Redesigning a nanobody against a bacterial peptidylprolyl isomerase

The target was a bacterial peptidylprolyl isomerase, possibly a single domain of the full protein. The binding site spanned several strands and their neighboring loops, where many glutamates lay among aromatic and aliphatic side chains.

Target sequence: MATKVTPLHYVTVEFRLYEEKQENQALEASGQHRFLYGVESWIEGVDQRLESLTEGEYLELMLESEAAVFVASQLLHQDEFPQVDIPLLLELRIVEVVKADPKEVVQALAASVRCCDHCGSH

Starting nanobody (VHH): QVQLVESGGGLVQAGGSLRLSCAASGFTFSTYSFHWYRQAPGKEREWVAAILATDGSTHYADSVKGRFTISRDNAKNTVYLQMNSLKPEDTAVYYCNVRKPFSPRPREQYWGQGTQVTVSA

Structure prediction before any mutation:
Amino acid sequence: MATKVTPLHYVTVEFRLYEEKQENQALEASGQHRFLYGVESWIEGVDQRLESLTEGEYLELMLESEAAVFVASQLLHQDEFPQVDIPLLLELRIVEVVKADPKEVVQALAASVRCCDHCGSH
Amino acid sequence: QVQLVESGGGLVQAGGSLRLSCAASGFTFSTYSFHWYRQAPGKEREWVAAILATDGSTHYADSVKGRFTISRDNAKNTVYLQMNSLKPEDTAVYYCNVRKPFSPRPREQYWGQGTQVTVSA
Repeated sequence: MATKVTPLHYVTVEFRLYEEKQENQALEASGQHRFLYGVESWIEGVDQRLESLTEGEYLELMLESEAAVFVASQLLHQDEFPQVDIPLLLELRIVEVVKADPKEVVQALAASVRCCDHCGSH
Repeated sequence: QVQLVESGGGLVQAGGSLRLSCAASGFTFSTYSFHWYRQAPGKEREWVAAILATDGSTHYADSVKGRFTISRDNAKNTVYLQMNSLKPEDTAVYYCNVRKPFSPRPREQYWGQGTQVTVSA
């Protein structure tokens, strides 16, 4: 019985980012990211694709145009527009899905409300 | 053992059509993503199209969008590239490439031998 990526679960995602335009498919970035799904956000346009996946499941996203540049900027931690050859392939794998402790959820939601009085997005 | 065999290349006049095939064996066909690349004389091999294993989505280089269609037939373990409205600049050796998503390092991928496509004016 596999726990699904749904709101109020901590999700750990492993990612690998590749350039696909030419034969040299160099790995541009890789790593892991952990967040409280449904409360915190990771990358707009990517988070929703994780819904209902379970540990060990994976998916691929071919990224083109502005989406590729945006996602690359988030994963490469660059201060300016990244210098990447489009299209990009983003591979994602669910490493862990754990139901969050109710106290932590309440605290995270309370902190989110205070922050969002001054922050811009949800 | 993994094998990829491309076929369907040939000589065609501009405006014509060809269908390339990539017959695959030696692995679980449905779990791998397929790509087509091409290499014109004196140029680097370039990406043309992909069909992804995880969601079945298809993707194309700007130079071929609207003219080429990639597809797969799981019953025949074969991937196709339907090439319509061919132009002389499409002249190249076309290669089938297969990859397993999130494979162990190094990245697991395989190439076919290539099939020549020549488009005359």

Residues are numbered sequentially along each chain, without an antibody numbering scheme. Those labeled "target" belong to the isomerase, and all others to the nanobody. Every structure and binding effect here came from computation, not experiment. Each candidate was made from, and compared with, the best design so far, called the parent sequence.

1. R105→W and Q109→M, both in CDR3, left computed binding about the same. R105 had no stable partner, whereas tryptophan lay against target Y18 and L27. Methionine rested on target Q25, which the glutamine had only grazed. The extra packing brought no clear benefit, and neither replacement was kept.

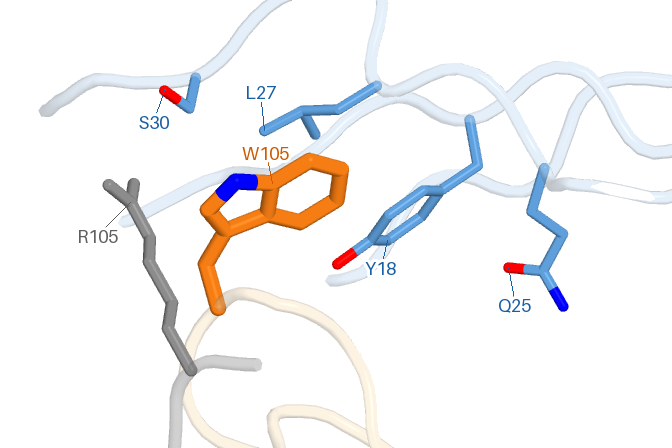
R105→W near target Y18, Q25 and L27, with the old side chain gray, the new one orange and target residues blue. Here and below, any dashes link polar atoms that lie close in one sampled model; the text goes by what most predictions agree on, which may be fewer bonds.

2. With T31→K in CDR1 and P101→H in CDR3, the candidate scored below the parent sequence. Position 31 gained a backbone hydrogen bond to target Y58. Histidine preserved the proline's packing on target Y58 and E60 and added a hydrogen bond to target E91. However, A53 and T54 in CDR2 lost hydrogen bonds to target E60, which may have outweighed those gains.

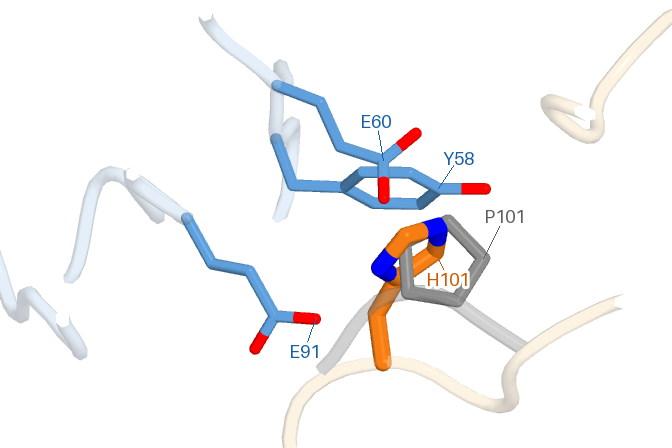
P101→H beside target Y58, E60 and E91.

3. H59→L in CDR2 and F102→Y in CDR3 were predicted to diminish binding greatly. H59 had touched target M62, while F102 had sat among target E14, F15, R16, E91, L92 and R93, with its backbone hydrogen-bonded to target E91. The candidate could not be placed reliably, so its contacts offered no explanation. An added hydroxyl might have fitted poorly there, but position 59 had changed too.

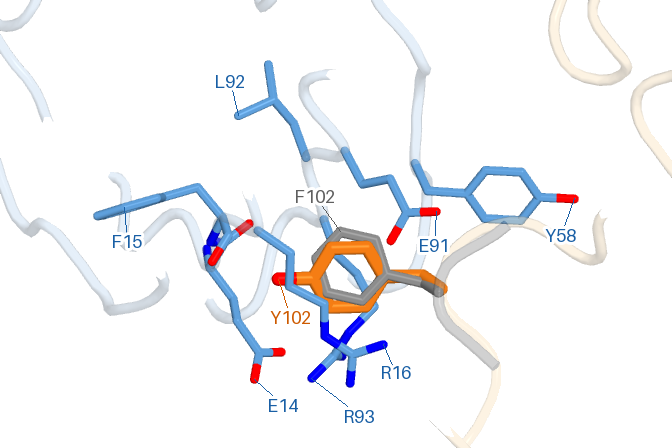
F102→Y with target E14, F15, R16, Y58 and E91 to R93.

4. Computed binding went down with L52→V in CDR2 and F102→E. The shorter valine still touched target E60 but no longer reached target M62. Glutamate gave up the phenylalanine's contacts and met only target Y58, and the nanobody shifted on the target. An acid was probably a poor substitute for a ring lying between target E14 and E91.

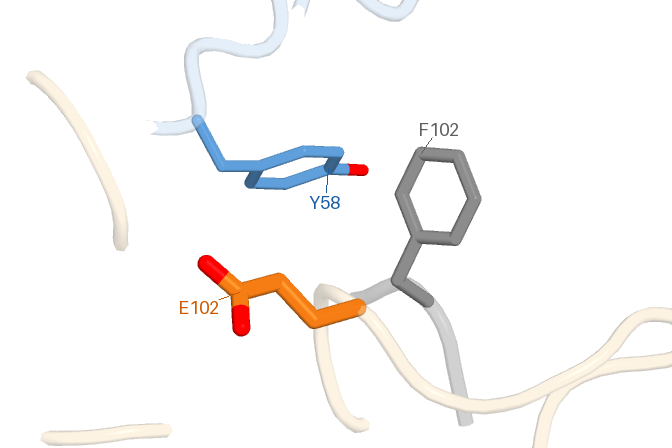
F102→E near target Y58, with the old nanobody overlaid on the new pose.

5. The candidate carrying D55→V in CDR2 and F102→H was expected to be a much weaker binder. Valine could not form the salt bridge D55 had made with target R49, and histidine offered a smaller, more polar ring at position 102. No trustworthy pose emerged, leaving the cause uncertain.

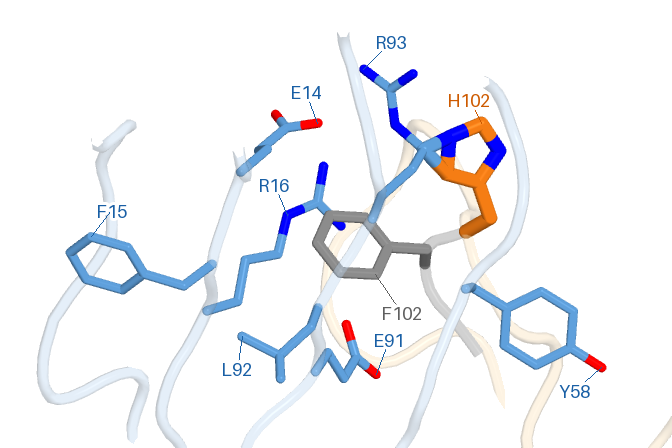
F102→H with target E14, F15, R16, Y58 and E91 to R93.

6. L52→F and D55→S were expected to reduce affinity. Phenylalanine extended the leucine's contacts beyond target E60 and M62 to target L61 and L89, while serine lost the salt bridge to target R49. The backbone hydrogen bonds from A53 and T54 to target E60 also disappeared, suggesting that the bulkier ring may have nudged CDR2 out of position.

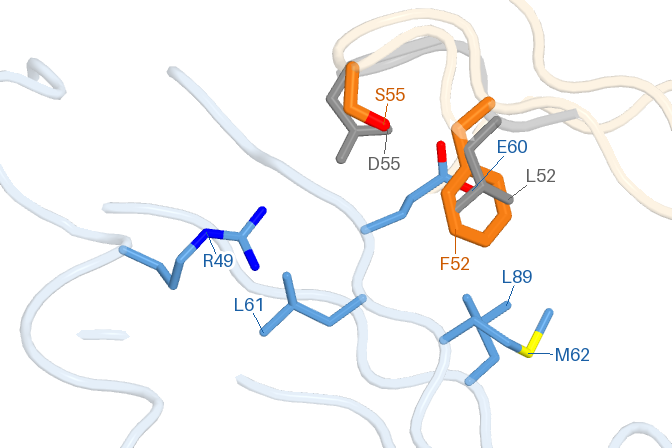
L52→F and D55→S near target R49, E60, L61, M62 and L89.

7. With R105→V and R107→S in CDR3, the candidate scored level with the parent sequence. Position 105 remained without a stable partner. Serine gave up R107's packing on target Y18, salt bridge to target E20 and hydrogen bond to target Q25, and only brushed that region. H35 picked up a hydrogen bond to target E20, perhaps compensating. Neither arginine appeared essential, and the parent sequence stood.

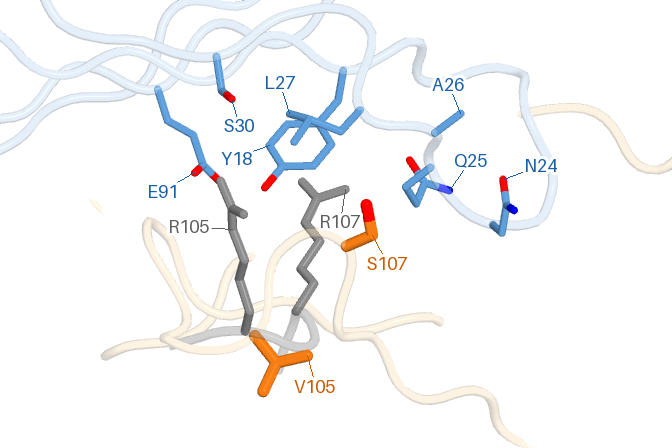
R107→S and R105→V near target Y18 and N24 to L27.

8. S33→T in CDR1 and T54→S were predicted to boost binding. Both retained a hydroxyl that hydrogen-bonded to target E60, and S54 preserved the threonine's backbone bonding and its packing on target Y58, L59 and E60. The differences lay elsewhere: H35 bonded to target E20, and R99 gained packing on target Y18 and a salt bridge to target E91, although some contacts were lost, including D55's with target R49. Removing one methyl group and adding another may have let the loops settle better. Both replacements were carried forward as the new parent sequence.

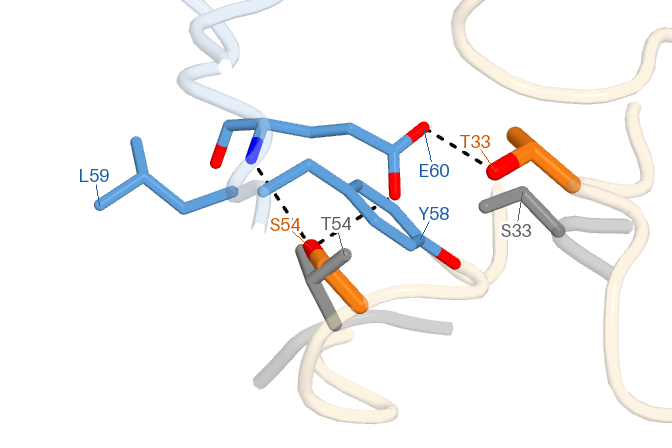
T54→S and S33→T beside target Y58, L59 and E60.

9. R99→Y and P106→F, both in CDR3, sent computed binding down. R99 had formed salt bridges with target E20 and E91 and contacted target Y18 and Q25, whereas tyrosine touched only target L89. P106 had rested on target R16 and L27 with a backbone hydrogen bond to target Y18, and phenylalanine kept none of this. Losing either the charge or the proline could explain the decline.

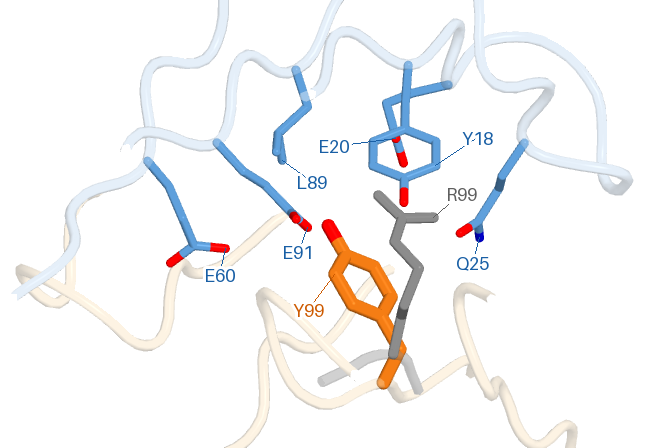
R99→Y among target Y18, E20, Q25, L89 and E91.

10. A weaker binder was expected from T33→K and S54→D. Lysine formed salt bridges with target E20 and E60 and touched target L89. Aspartate, however, lost the serine's hydrogen bonds and hardly met the strand, and L52 and A53 also lost contacts with target E60. Repulsion between D54 and that glutamate plausibly outweighed the new salt bridges.

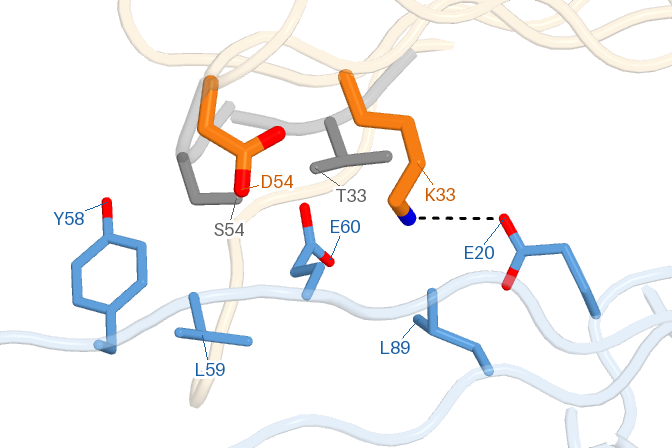
S54→D and T33→K near target E20, Y58, L59, E60 and L89.

11. A53→D and P106→Y scored below the parent sequence. Aspartate kept the backbone hydrogen bond to target E60 and added a bond to target Y58. Tyrosine, like phenylalanine before it, lost the proline's contacts, and R99 let go of target Y18 and E91. The rigid proline may have been holding CDR3 in a useful shape.

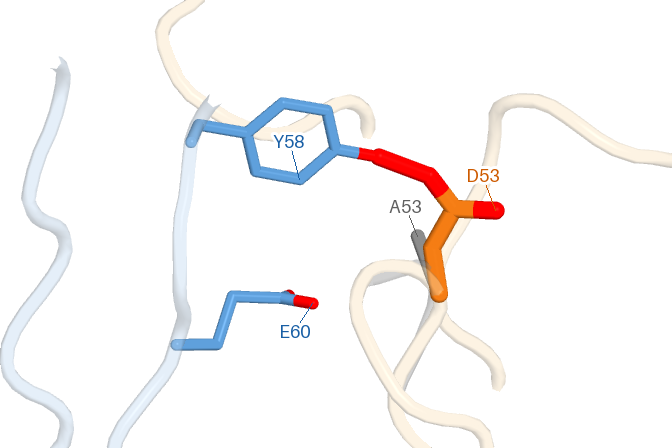
A53→D beside target Y58 and E60.

12. S54→E and P106→E were expected to reduce affinity sharply. E54 still lay against target Y58 and L59, but both it and A53 lost their hydrogen bonding to target E60. E106 found no lasting partner. CDR2 and CDR3 each lost an attachment point, and adding negative charge against an acidic surface probably made matters worse.

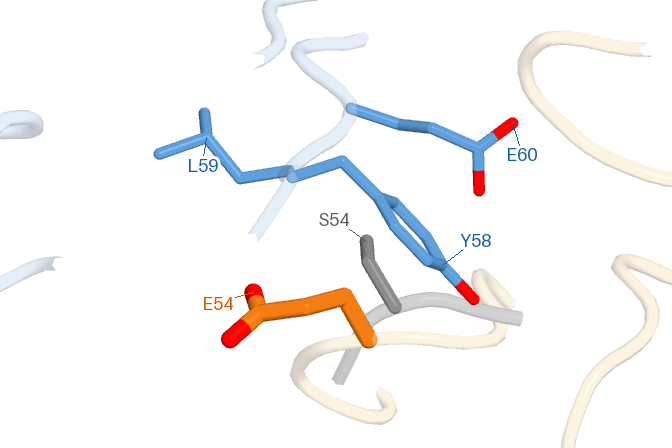
S54→E beside target Y58, L59 and E60.

13. Computed binding hardly moved with S103→G and Q109→M. Glycine kept the hydrogen bond to target R16, which ran through the backbone and needed no side chain. Methionine skimmed target E23 and Q25, much as glutamine had skimmed the latter. Contacts elsewhere were both gained and lost, and the parent sequence was retained.

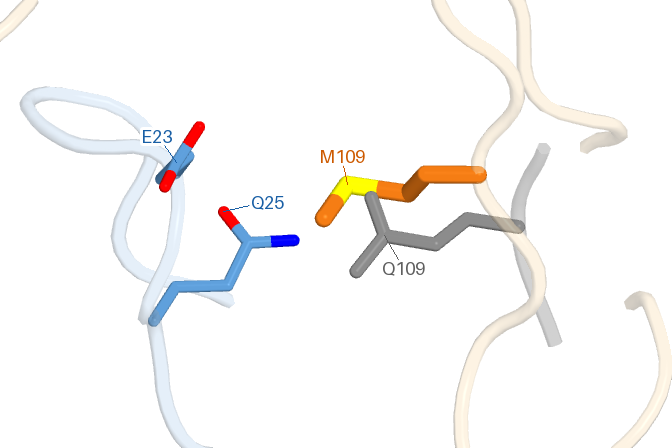
Q109→M near target E23 and Q25.

14. P104→A and P106→S were predicted to diminish binding substantially. Position 104 only grazed target R16 before and after, but serine lost P106's contacts with target R16, Y18 and L27. H35, Y37 and R45 also lost contacts with the target loop spanning E20 to Q25. Since even a small residue lost the proline's contacts, bulk alone seemed an unlikely explanation, and removing both prolines may have loosened CDR3.

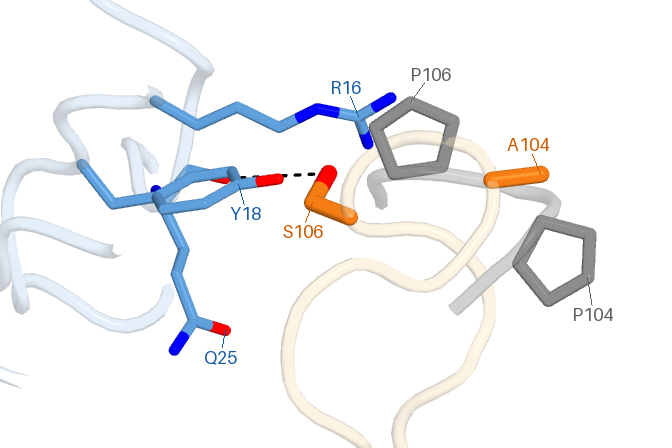
P106→S and P104→A near target R16, Y18 and Q25, with the old nanobody overlaid on the new pose.

15. With P101→E and F102→W, the candidate scored far below the parent sequence. Glutamate kept the proline's contact with target Y58 but lost that with target E60. Tryptophan touched the same residues as phenylalanine but lost the backbone hydrogen bond to target E91. Charge repulsion and an oversized ring were both plausible causes.

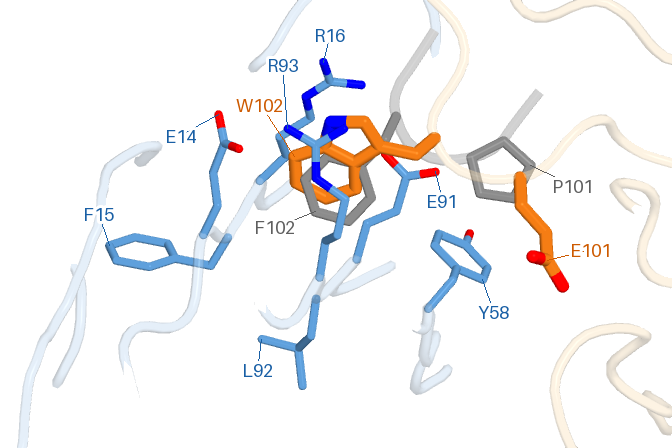
F102→W and P101→E with target E14 to R16, Y58 and E91 to R93.

16. K100→R and R107→Q in CDR3 were expected to enhance affinity. Position 100 made only glancing contact with target E91 in either form. R107, which in this parent sequence merely brushed target L27, gave way to a glutamine that hydrogen-bonded to the backbone of target N24 and L27. Q109 also engaged target N24 and Q25. A neutral amide suits exposed backbone, so Q107 seemed the likelier contributor, though it was not tested alone. Both replacements entered the parent sequence.

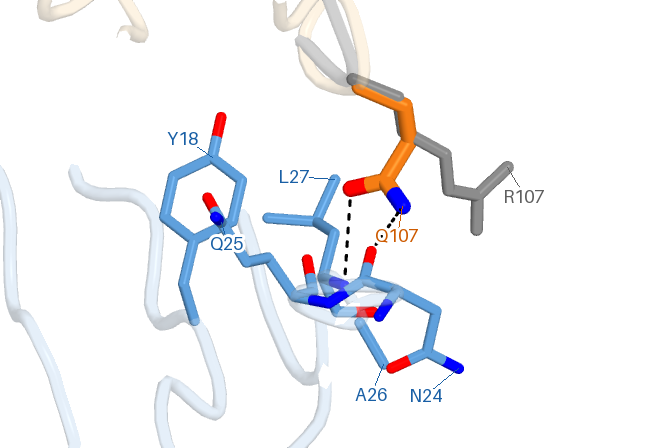
R107→Q beside target Y18 and N24 to L27.

17. Computed binding fell steeply with F102→W and S103→N. Tryptophan retained the phenylalanine's contacts and added a hydrogen bond to the backbone of target L92, while asparagine kept the backbone bond to target R16. These local contacts did not explain the drop. Farther away, Q107 and Q109 lost bonds to target L27 and N24, respectively, hinting at strain in CDR3.

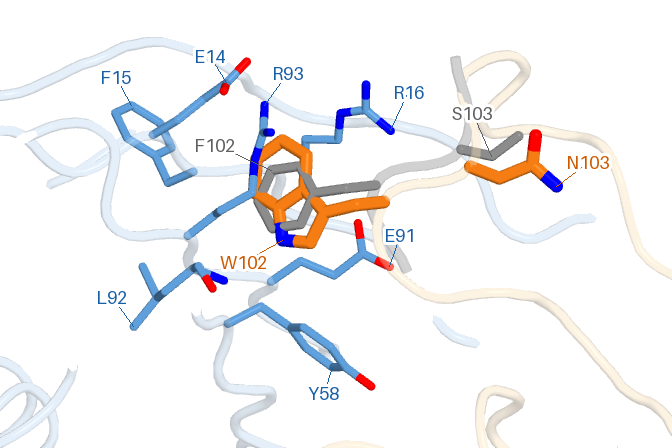
F102→W and S103→N with target E14 to R16, Y58 and E91 to R93.

18. S54→A and H59→P gave a candidate expected to be a far weaker binder. Alanine kept the packing and its own backbone hydrogen bond to target E60, but lost the serine's other bonds to that residue. Proline still touched target M62, though it may have distorted the nanobody's backbone. The missing hydroxyl and the proline could each have contributed.

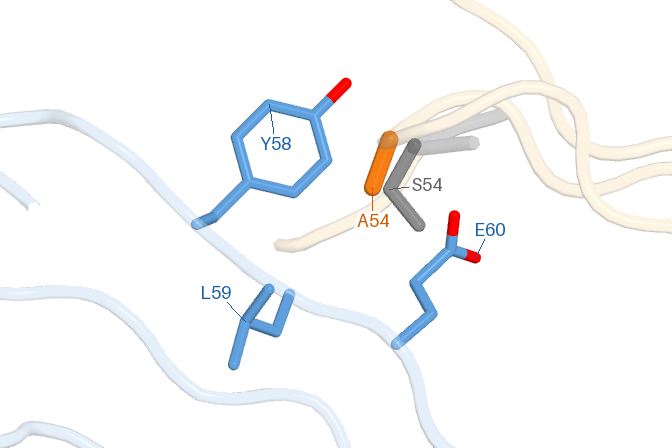
S54→A beside target Y58, L59 and E60.

The best design overall was candidate 16, which carried S33→T, T54→S, K100→R and R107→Q. It scored far above the starting nanobody, and its modelled interface was confident.

Final sequence: QVQLVESGGGLVQAGGSLRLSCAASGFTFSTYTFHWYRQAPGKEREWVAAILASDGSTHYADSVKGRFTISRDNAKNTVYLQMNSLKPEDTAVYYCNVRRPFSPRPQEQYWGQGTQVTVSA

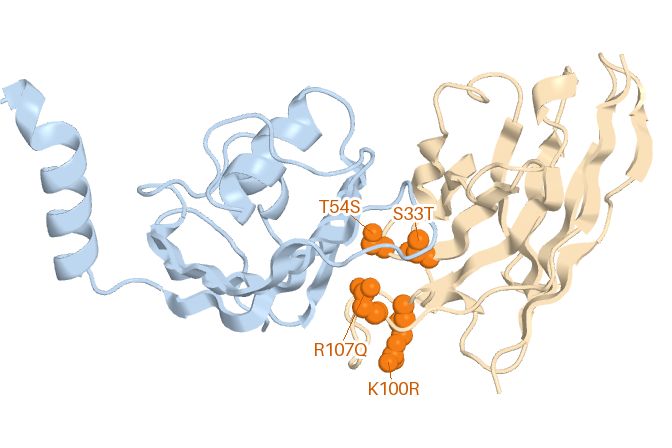
The final complex, with the target pale blue, the nanobody pale orange and side chains that differ from the start as orange spheres.

Because replacements came in pairs, the lessons for single positions remain inferences. The predictions favored small hydroxyl side chains at 33 and 54 bonding to target E60, supported by the backbone of 53, with leucine at 52 and histidine at 59 packing nearby. In CDR3 they favored arginine at 99 between target E20 and E91, proline at 101 and 106, phenylalanine at 102 across the strands bearing target R16 and E91, and glutamine at 107 against the target loop's backbone. H35 and the framework residues Y37, R45 and W47 held target E20 to Q25, while positions 103 and 105 tolerated some change.

The predictions argued against acids at 54, 101 or 102, against any tested substitute for F102 or P106, and against gaining contacts at the expense of CDR2's hydrogen bonds to target E60.